A binder for this site on the protein GrpE has two kinds of surface to satisfy. Strands of the target present hydrophobic side chains and backbone groups available for hydrogen bonding, while a neighbouring helix and loops carry both positive and negative charges.

The target sequence is: MRTALGERTADLQRLQAEYQNYRRRVERDRIAVKELAVANLLSEVLPVLDDIGRAREHEELTGGFKSVADSLESITAKMGLEQFGEEGEPFDPTIHEALMHSYAPDVTETTCVAILQPGYRFGERTIRPARVAVAEPQPGAATPAKEQAGAEEDKAASADEEKDGPDKG

The starting design, an 88-residue minibinder, is: GFREELLRREYRARARGRNIFASVVLSLERAADDPDGTLYYAIRGEFRIDGELPLLLELDPIYSLAEAEELFEMAARAGRRKVRRAAQ

Backbone model:
Amino acid sequence: MRTALGERTADLQRLQAEYQNYRRRVERDRIAVKELAVANLLSEVLPVLDDIGRAREHEELTGGFKSVADSLESITAKMGLEQFGEEGEPFDPTIHEALMHSYAPDVTETTCVAILQPGYRFGERTIRPARVAVAEPQPGAATPAKEQAGAEEDKAASADEEKDGPDKG
Amino acid sequence: GFREELLRREYRARARGRNIFASVVLSLERAADDPDGTLYYAIRGEFRIDGELPLLLELDPIYSLAEAEELFEMAARAGRRKVRRAAQ
């Protein structure tokens, strides 16, 4: 009798735990679906924001068009859309896509030197990576494979990151 | 090797006594060390300011004309922005 009651009680406890886990999973999934829906909507708006950016570059963002563009950018920003990708940023492969490569004497690490297309994120979700051109420090160790097309190569030493630590004071 | 230039865009400005230049070139190519290799599209960029070392930029090989044209336009717009920003 006691053994059968104990086994039934354990079965009910297991079922209750399974139900609570199911409920938590369902609510988590519902929240994720809502966030994905907002991200998808914002993704469909990106071409319009790109058009606004092109108009700004050509000094065509004026008058009533400017007012509408500013409102759209404000609305999307309030929803949590954030543009990223600026020249001079350190390259980060989790948010940047390097399409073009170069060497430059004035960088100490791989750096975004041109923004081909800006990136966008919604909260922690990257909706679109920034497409960039990068420059690497002037080579002292590794030379990219390239055709013999009169490329100029300076004798810049690569930075050696091994350094003596400061005094243990 | 084989190289045929297909498209070219150039941008120029002058600011603070210095010339600023960018170019983007789309070419059809075959590597010199692979004479039986597949033809590919190459995009090369150059950005220069008088008195500074030039930036010479290159995309990885592209095998679709449609993709190559899209990337060429994207790179050309970036080159224009870079010249205008440097001229400000």

All structures and binding effects described here come from computation, with nothing measured in the laboratory.

At the start, the binder's fourth strand pairs with the target strand around H101, and its helix extends arginine and lysine side chains toward target E57, E59 and E87. Each mutant is made from, and compared with, the best design so far, called the working design.

With I43V, predicted affinity decreases sharply. Binder I43, in the third strand, only grazes target M100, yet with valine the binder can no longer be placed reliably on the target. So slight a contact does not explain the cost of removing one methylene group.

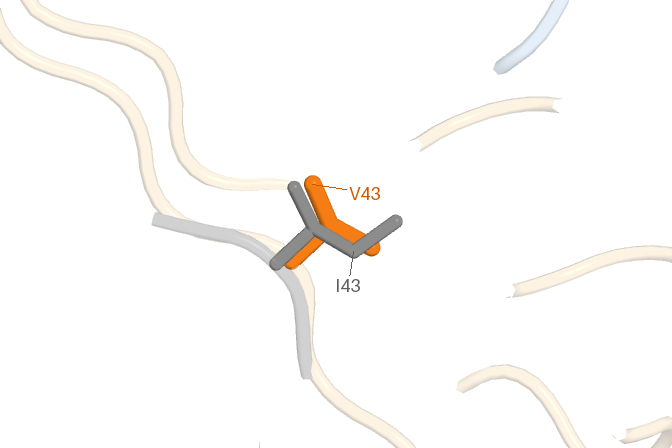
Binder mutation I43V, with the old side chain in gray and the new in orange; target residues, blue in these close-ups, are here too distant to be drawn. Only one of the repeated predictions is pictured each time, with dashes for its possible hydrogen bonds; the text follows the consensus of the predictions, so the two can differ.

The double mutant R77W/R84Y is a far poorer predicted binder. In the binder helix, R77 lies against the like-charged target R54, and R84 forms a salt bridge with target E59. The aromatic pair yields no dependable binding mode. The lost salt bridge or the bulk of tryptophan could be responsible, but their effects cannot be separated.

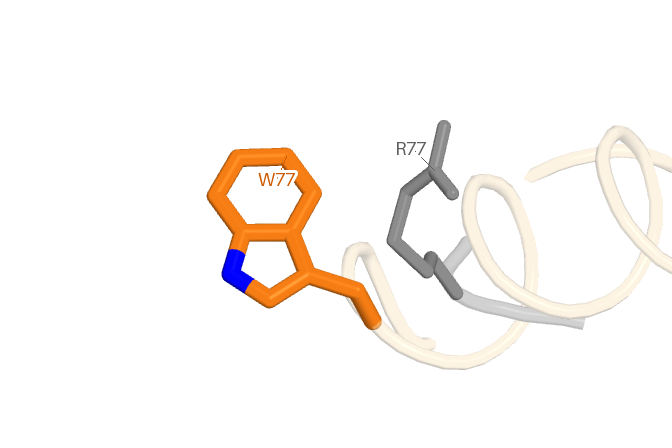
The R77W mutation, with no target residue near enough to appear.

R81L greatly reduces predicted affinity. Binder R81, also in the helix, rests against target E57, forms a salt bridge with it and donates a hydrogen bond to the backbone of target I115. Leucine can supply none of this polar bonding, which probably explains why the mutant's placement is uncertain.

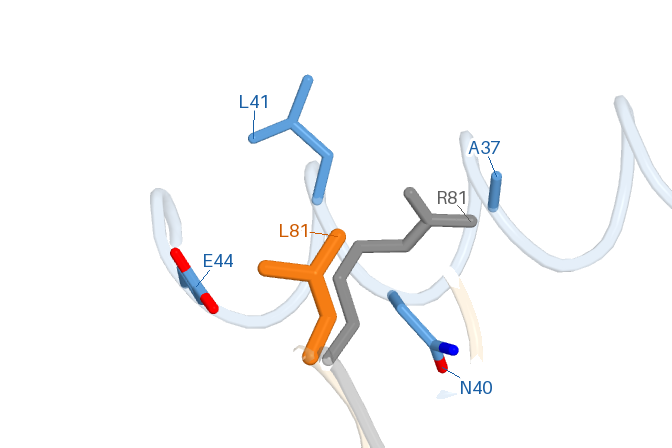
R81L, shown with target A37, N40, L41 and E44.

In E58W/K82V, the modelled interface deteriorates. Binder E58 pairs backbone to backbone with target H101, while binder K82 makes a salt bridge to target E87 and a hydrogen bond to the backbone of target V113. The mutant has no well-defined position. Tryptophan could in principle keep a backbone pairing, whereas valine cannot replace the lysine's amino group, but neither mutation is tested alone.

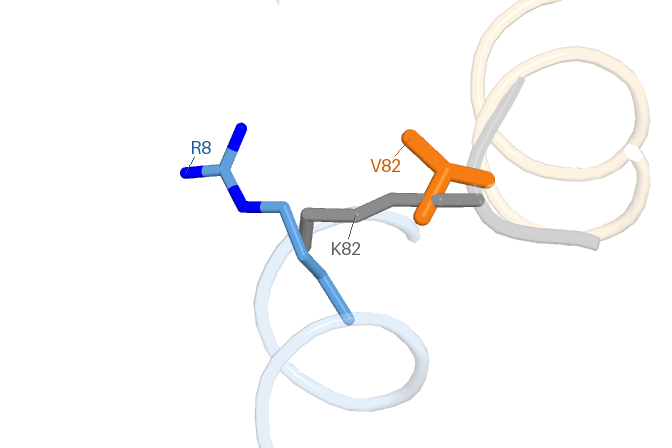
K82V, shown with target R8.

L55F/L56V is expected to reduce affinity severely. In the binder's fourth strand, L55 nestles against target V113, and the backbone of L56 hydrogen bonds to target S102. A larger ring or a newly β-branched neighbour might disturb this fit, although the mutant complex is too uncertain to show which.

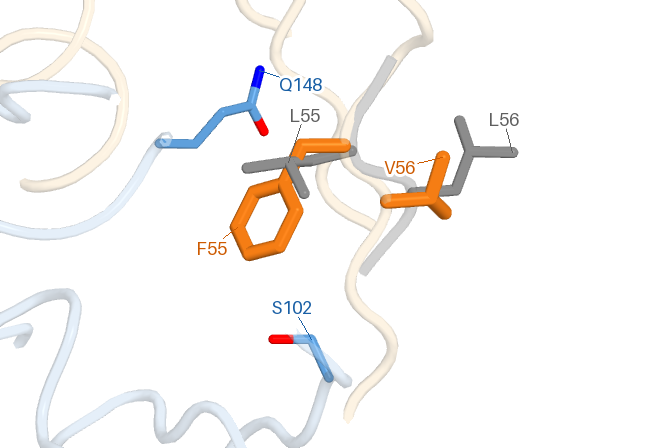
L55F and L56V, shown with target S102 and Q148.

R81G makes a much poorer predicted binder. Glycine removes the side chain that reaches target E57 and I115, and no convincing complex remains. It may also loosen the helix, but since helix-friendly leucine fares badly too, loss of the guanidinium group is the simpler inference.

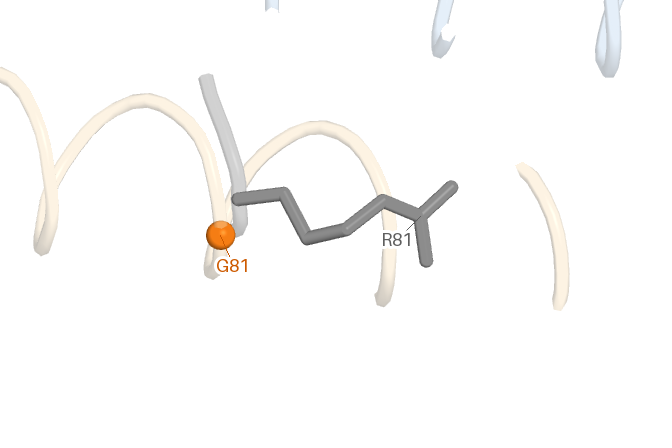
The R81G mutation, with no target residue within drawing range.

With A76P, the modelled interface deteriorates drastically. Binder A76 has no persistent contact with the target, so the loss of a reliable binding mode is probably indirect. Proline lacks a backbone amide hydrogen and could distort the helix that carries much of the interface.

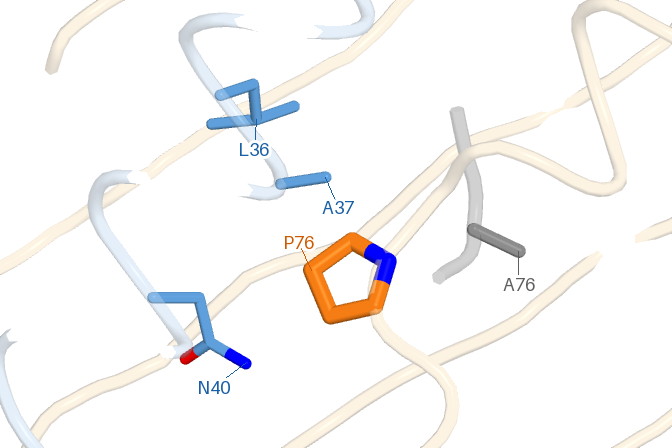
A76P, shown with target L36, A37 and N40.

For L59V/K82M, predicted affinity decreases. Binder L59, in a loop, lies against target L99 and M100, and the mutant's contacts cannot be assigned with confidence. Methionine approaches lysine in length but lacks the charge to pair with target E87. Both K82 mutants are consistent with a role for that charge, though each carries a second mutation. The starting sequence is still the working design.

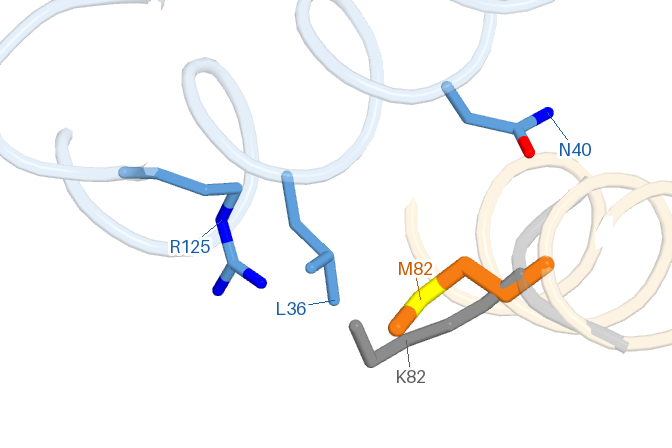
K82M, shown with target L36, N40 and R125.

With R77T, predicted affinity increases. Arginine held a positive charge beside target R54, whereas the small, neutral threonine touches target E57 and hydrogen bonds to target H58. Relief of repulsion and the new bond plausibly both help. The binder also shifts: its R80 now meets target E57, its R81 exchanges the salt bridge to E57 for a backbone hydrogen bond, and its R84 forms a salt bridge there instead. Binder R85 loses its pairing with target E87. This mutant becomes the working design.

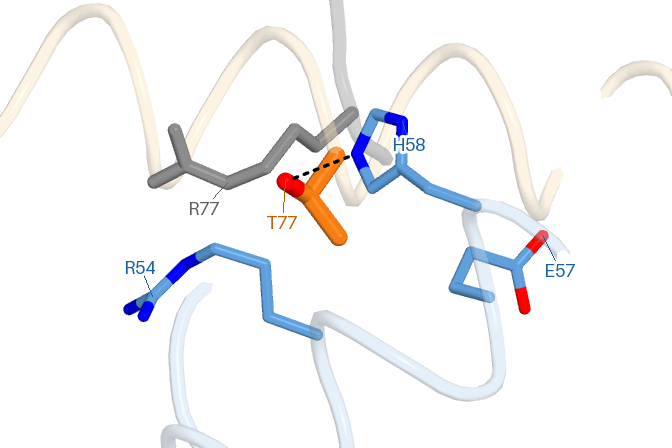
R77T, shown with target R54, E57 and H58.

On this background, R84E is expected to reduce affinity greatly. The mutation reverses the charge of the binder residue now paired with target E57, and the binder has no settled position. Attraction has presumably become repulsion.

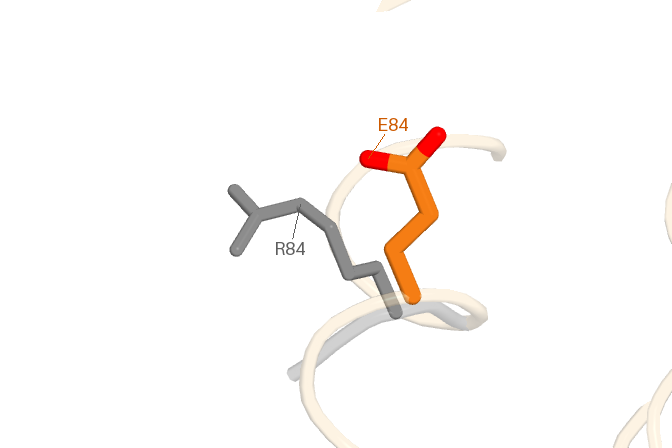
The R84E mutation, with no target residue close enough to be shown.

R81M is a far poorer predicted binder. In the working design, binder R81 leans on target E57 and hydrogen bonds with both that residue and the backbone of target I115. Methionine is long and flexible, yet gives no trustworthy complex. Together with leucine and glycine, it suggests that this position needs the polar tip of arginine.

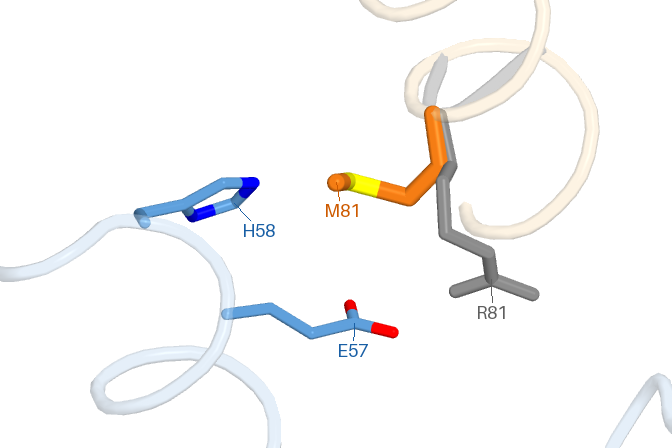
R81M, shown with target E57 and H58.

When I43V is made in the presence of T77, predicted affinity again decreases steeply. Binder I43 still only brushes target M100, and valine again leaves the placement unresolved. Isoleucine may support the binder's own packing, but the interface contacts offer no clear explanation.

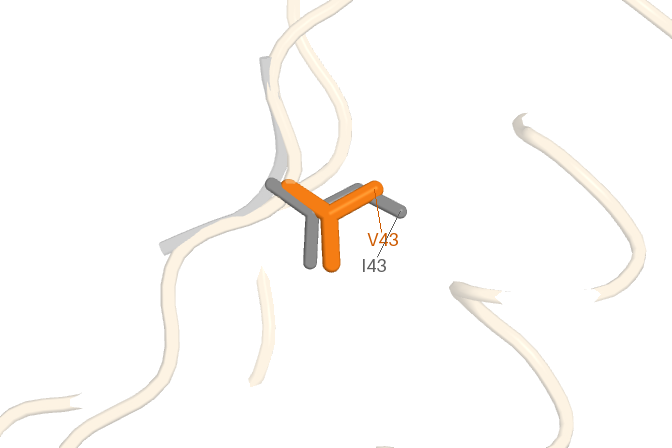
I43V in the T77 background, with no target residue near enough to draw.

A78F causes the modelled interface to deteriorate severely. Binder A78 sits on the helix directly against target L116. A phenyl ring probably cannot fit where a methyl group suffices, which would account for the lack of a credible bound arrangement.

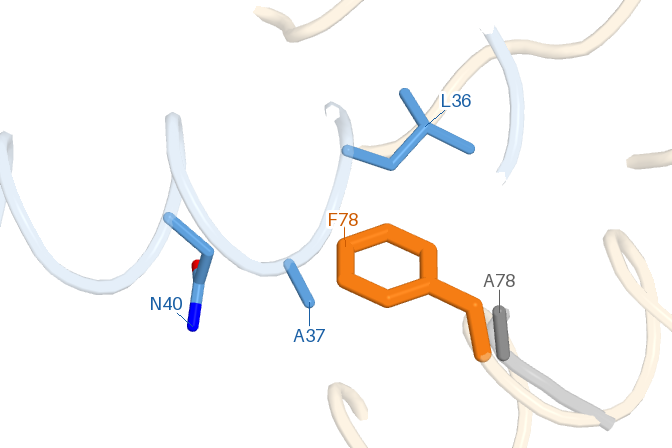
A78F, shown with target L36, A37 and N40.

L71F is expected to enhance affinity greatly. Leucine at this position of the binder helix scarcely reaches target L99, but phenylalanine packs against it, and binder L57 gains contact with target H101. The contrast with A78F suggests that a ring helps where there is a gap to fill and harms where the surfaces already meet. F71 joins T77 in the working design.

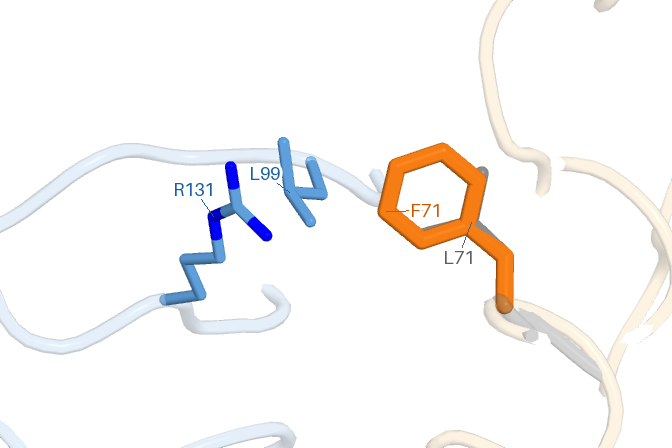
L71F, shown with target L99 and R131.

R80N lowers predicted affinity. Binder R80 stretches from the helix along target E57 and H58 and hydrogen bonds to the backbone of E57. Asparagine, apparently too short, makes only glancing contact with E57, and the hydrogen bond from binder T77 to target H58 also disappears. Arginine is retained.

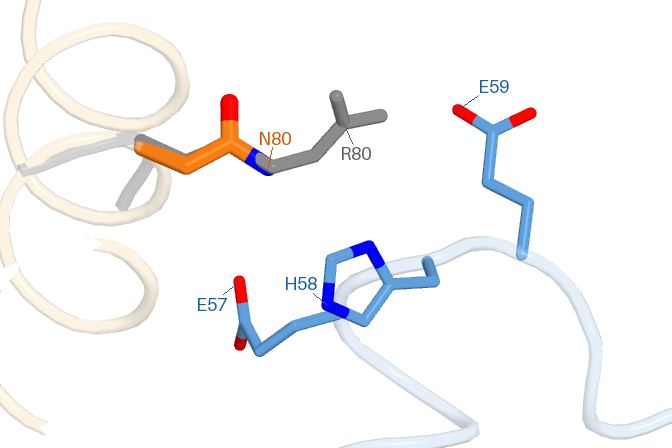
R80N, shown with target E57, H58 and E59.

With L59S/D60R, the modelled interface improves. In this binder loop, serine only skims target L99 and M100, where leucine was well seated, and residue 60 hardly meets L99 before or after. The gains lie elsewhere: the binder shifts, bringing its I43 against target M100 and its F71 against target M100 and L116. This repacking may explain the benefit, though neither mutation can be credited alone. Both are kept.

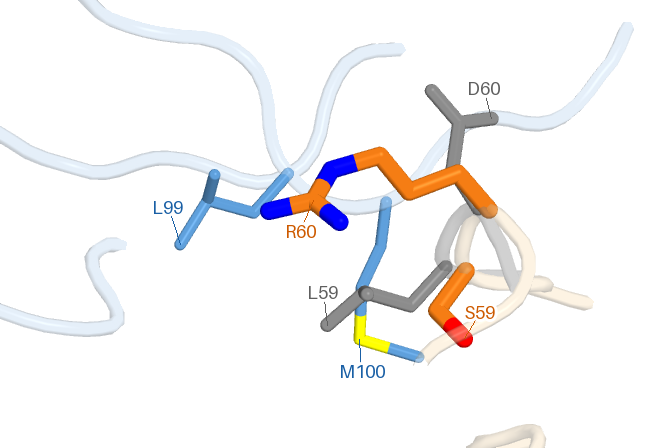
L59S and D60R, shown with target L99 and M100.

The best design of the series is therefore L59S/D60R/L71F/R77T, a far better predicted binder than the start, with a confidently modelled interface.

Its sequence is: GFREELLRREYRARARGRNIFASVVLSLERAADDPDGTLYYAIRGEFRIDGELPLLLESRPIYSLAEAEEFFEMAATAGRRKVRRAAQ

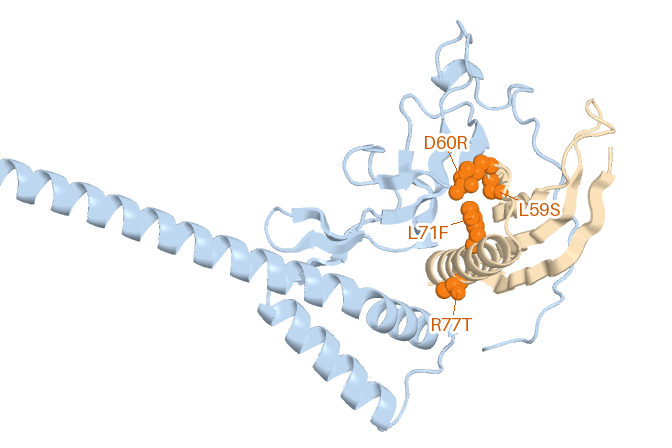
The whole final complex, with the target in pale blue, the binder in pale orange and the side chains that differ from the start as orange spheres.

The predictions favor a binder that pairs a strand with target H101, through the backbone of binder residue 58, and surrounds that pairing with well-fitted hydrophobic side chains. Binder L53, L55 and L57 cover target P105, V113 and the patch around M100, respectively. Isoleucine is preferred at binder position 43, an aromatic ring at 71 to span target L99, M100 and L116, and a small residue at 78. Serine 59 and arginine 60 are favored as a pair in the binder loop.

On the polar side, the predictions favor a small, neutral hydrogen-bonding residue at binder position 77, near target R54 and H58, and arginines at 80, 81 and 84 around target E57, with R81 also reaching the backbone of target I115. Lysine at binder position 82, facing target E87, is probably worth keeping. They argue against positive charge beside target R54, negative charge facing target E57, shortened or nonpolar replacements for those arginines, bulk at binder position 78 and proline within the binding helix.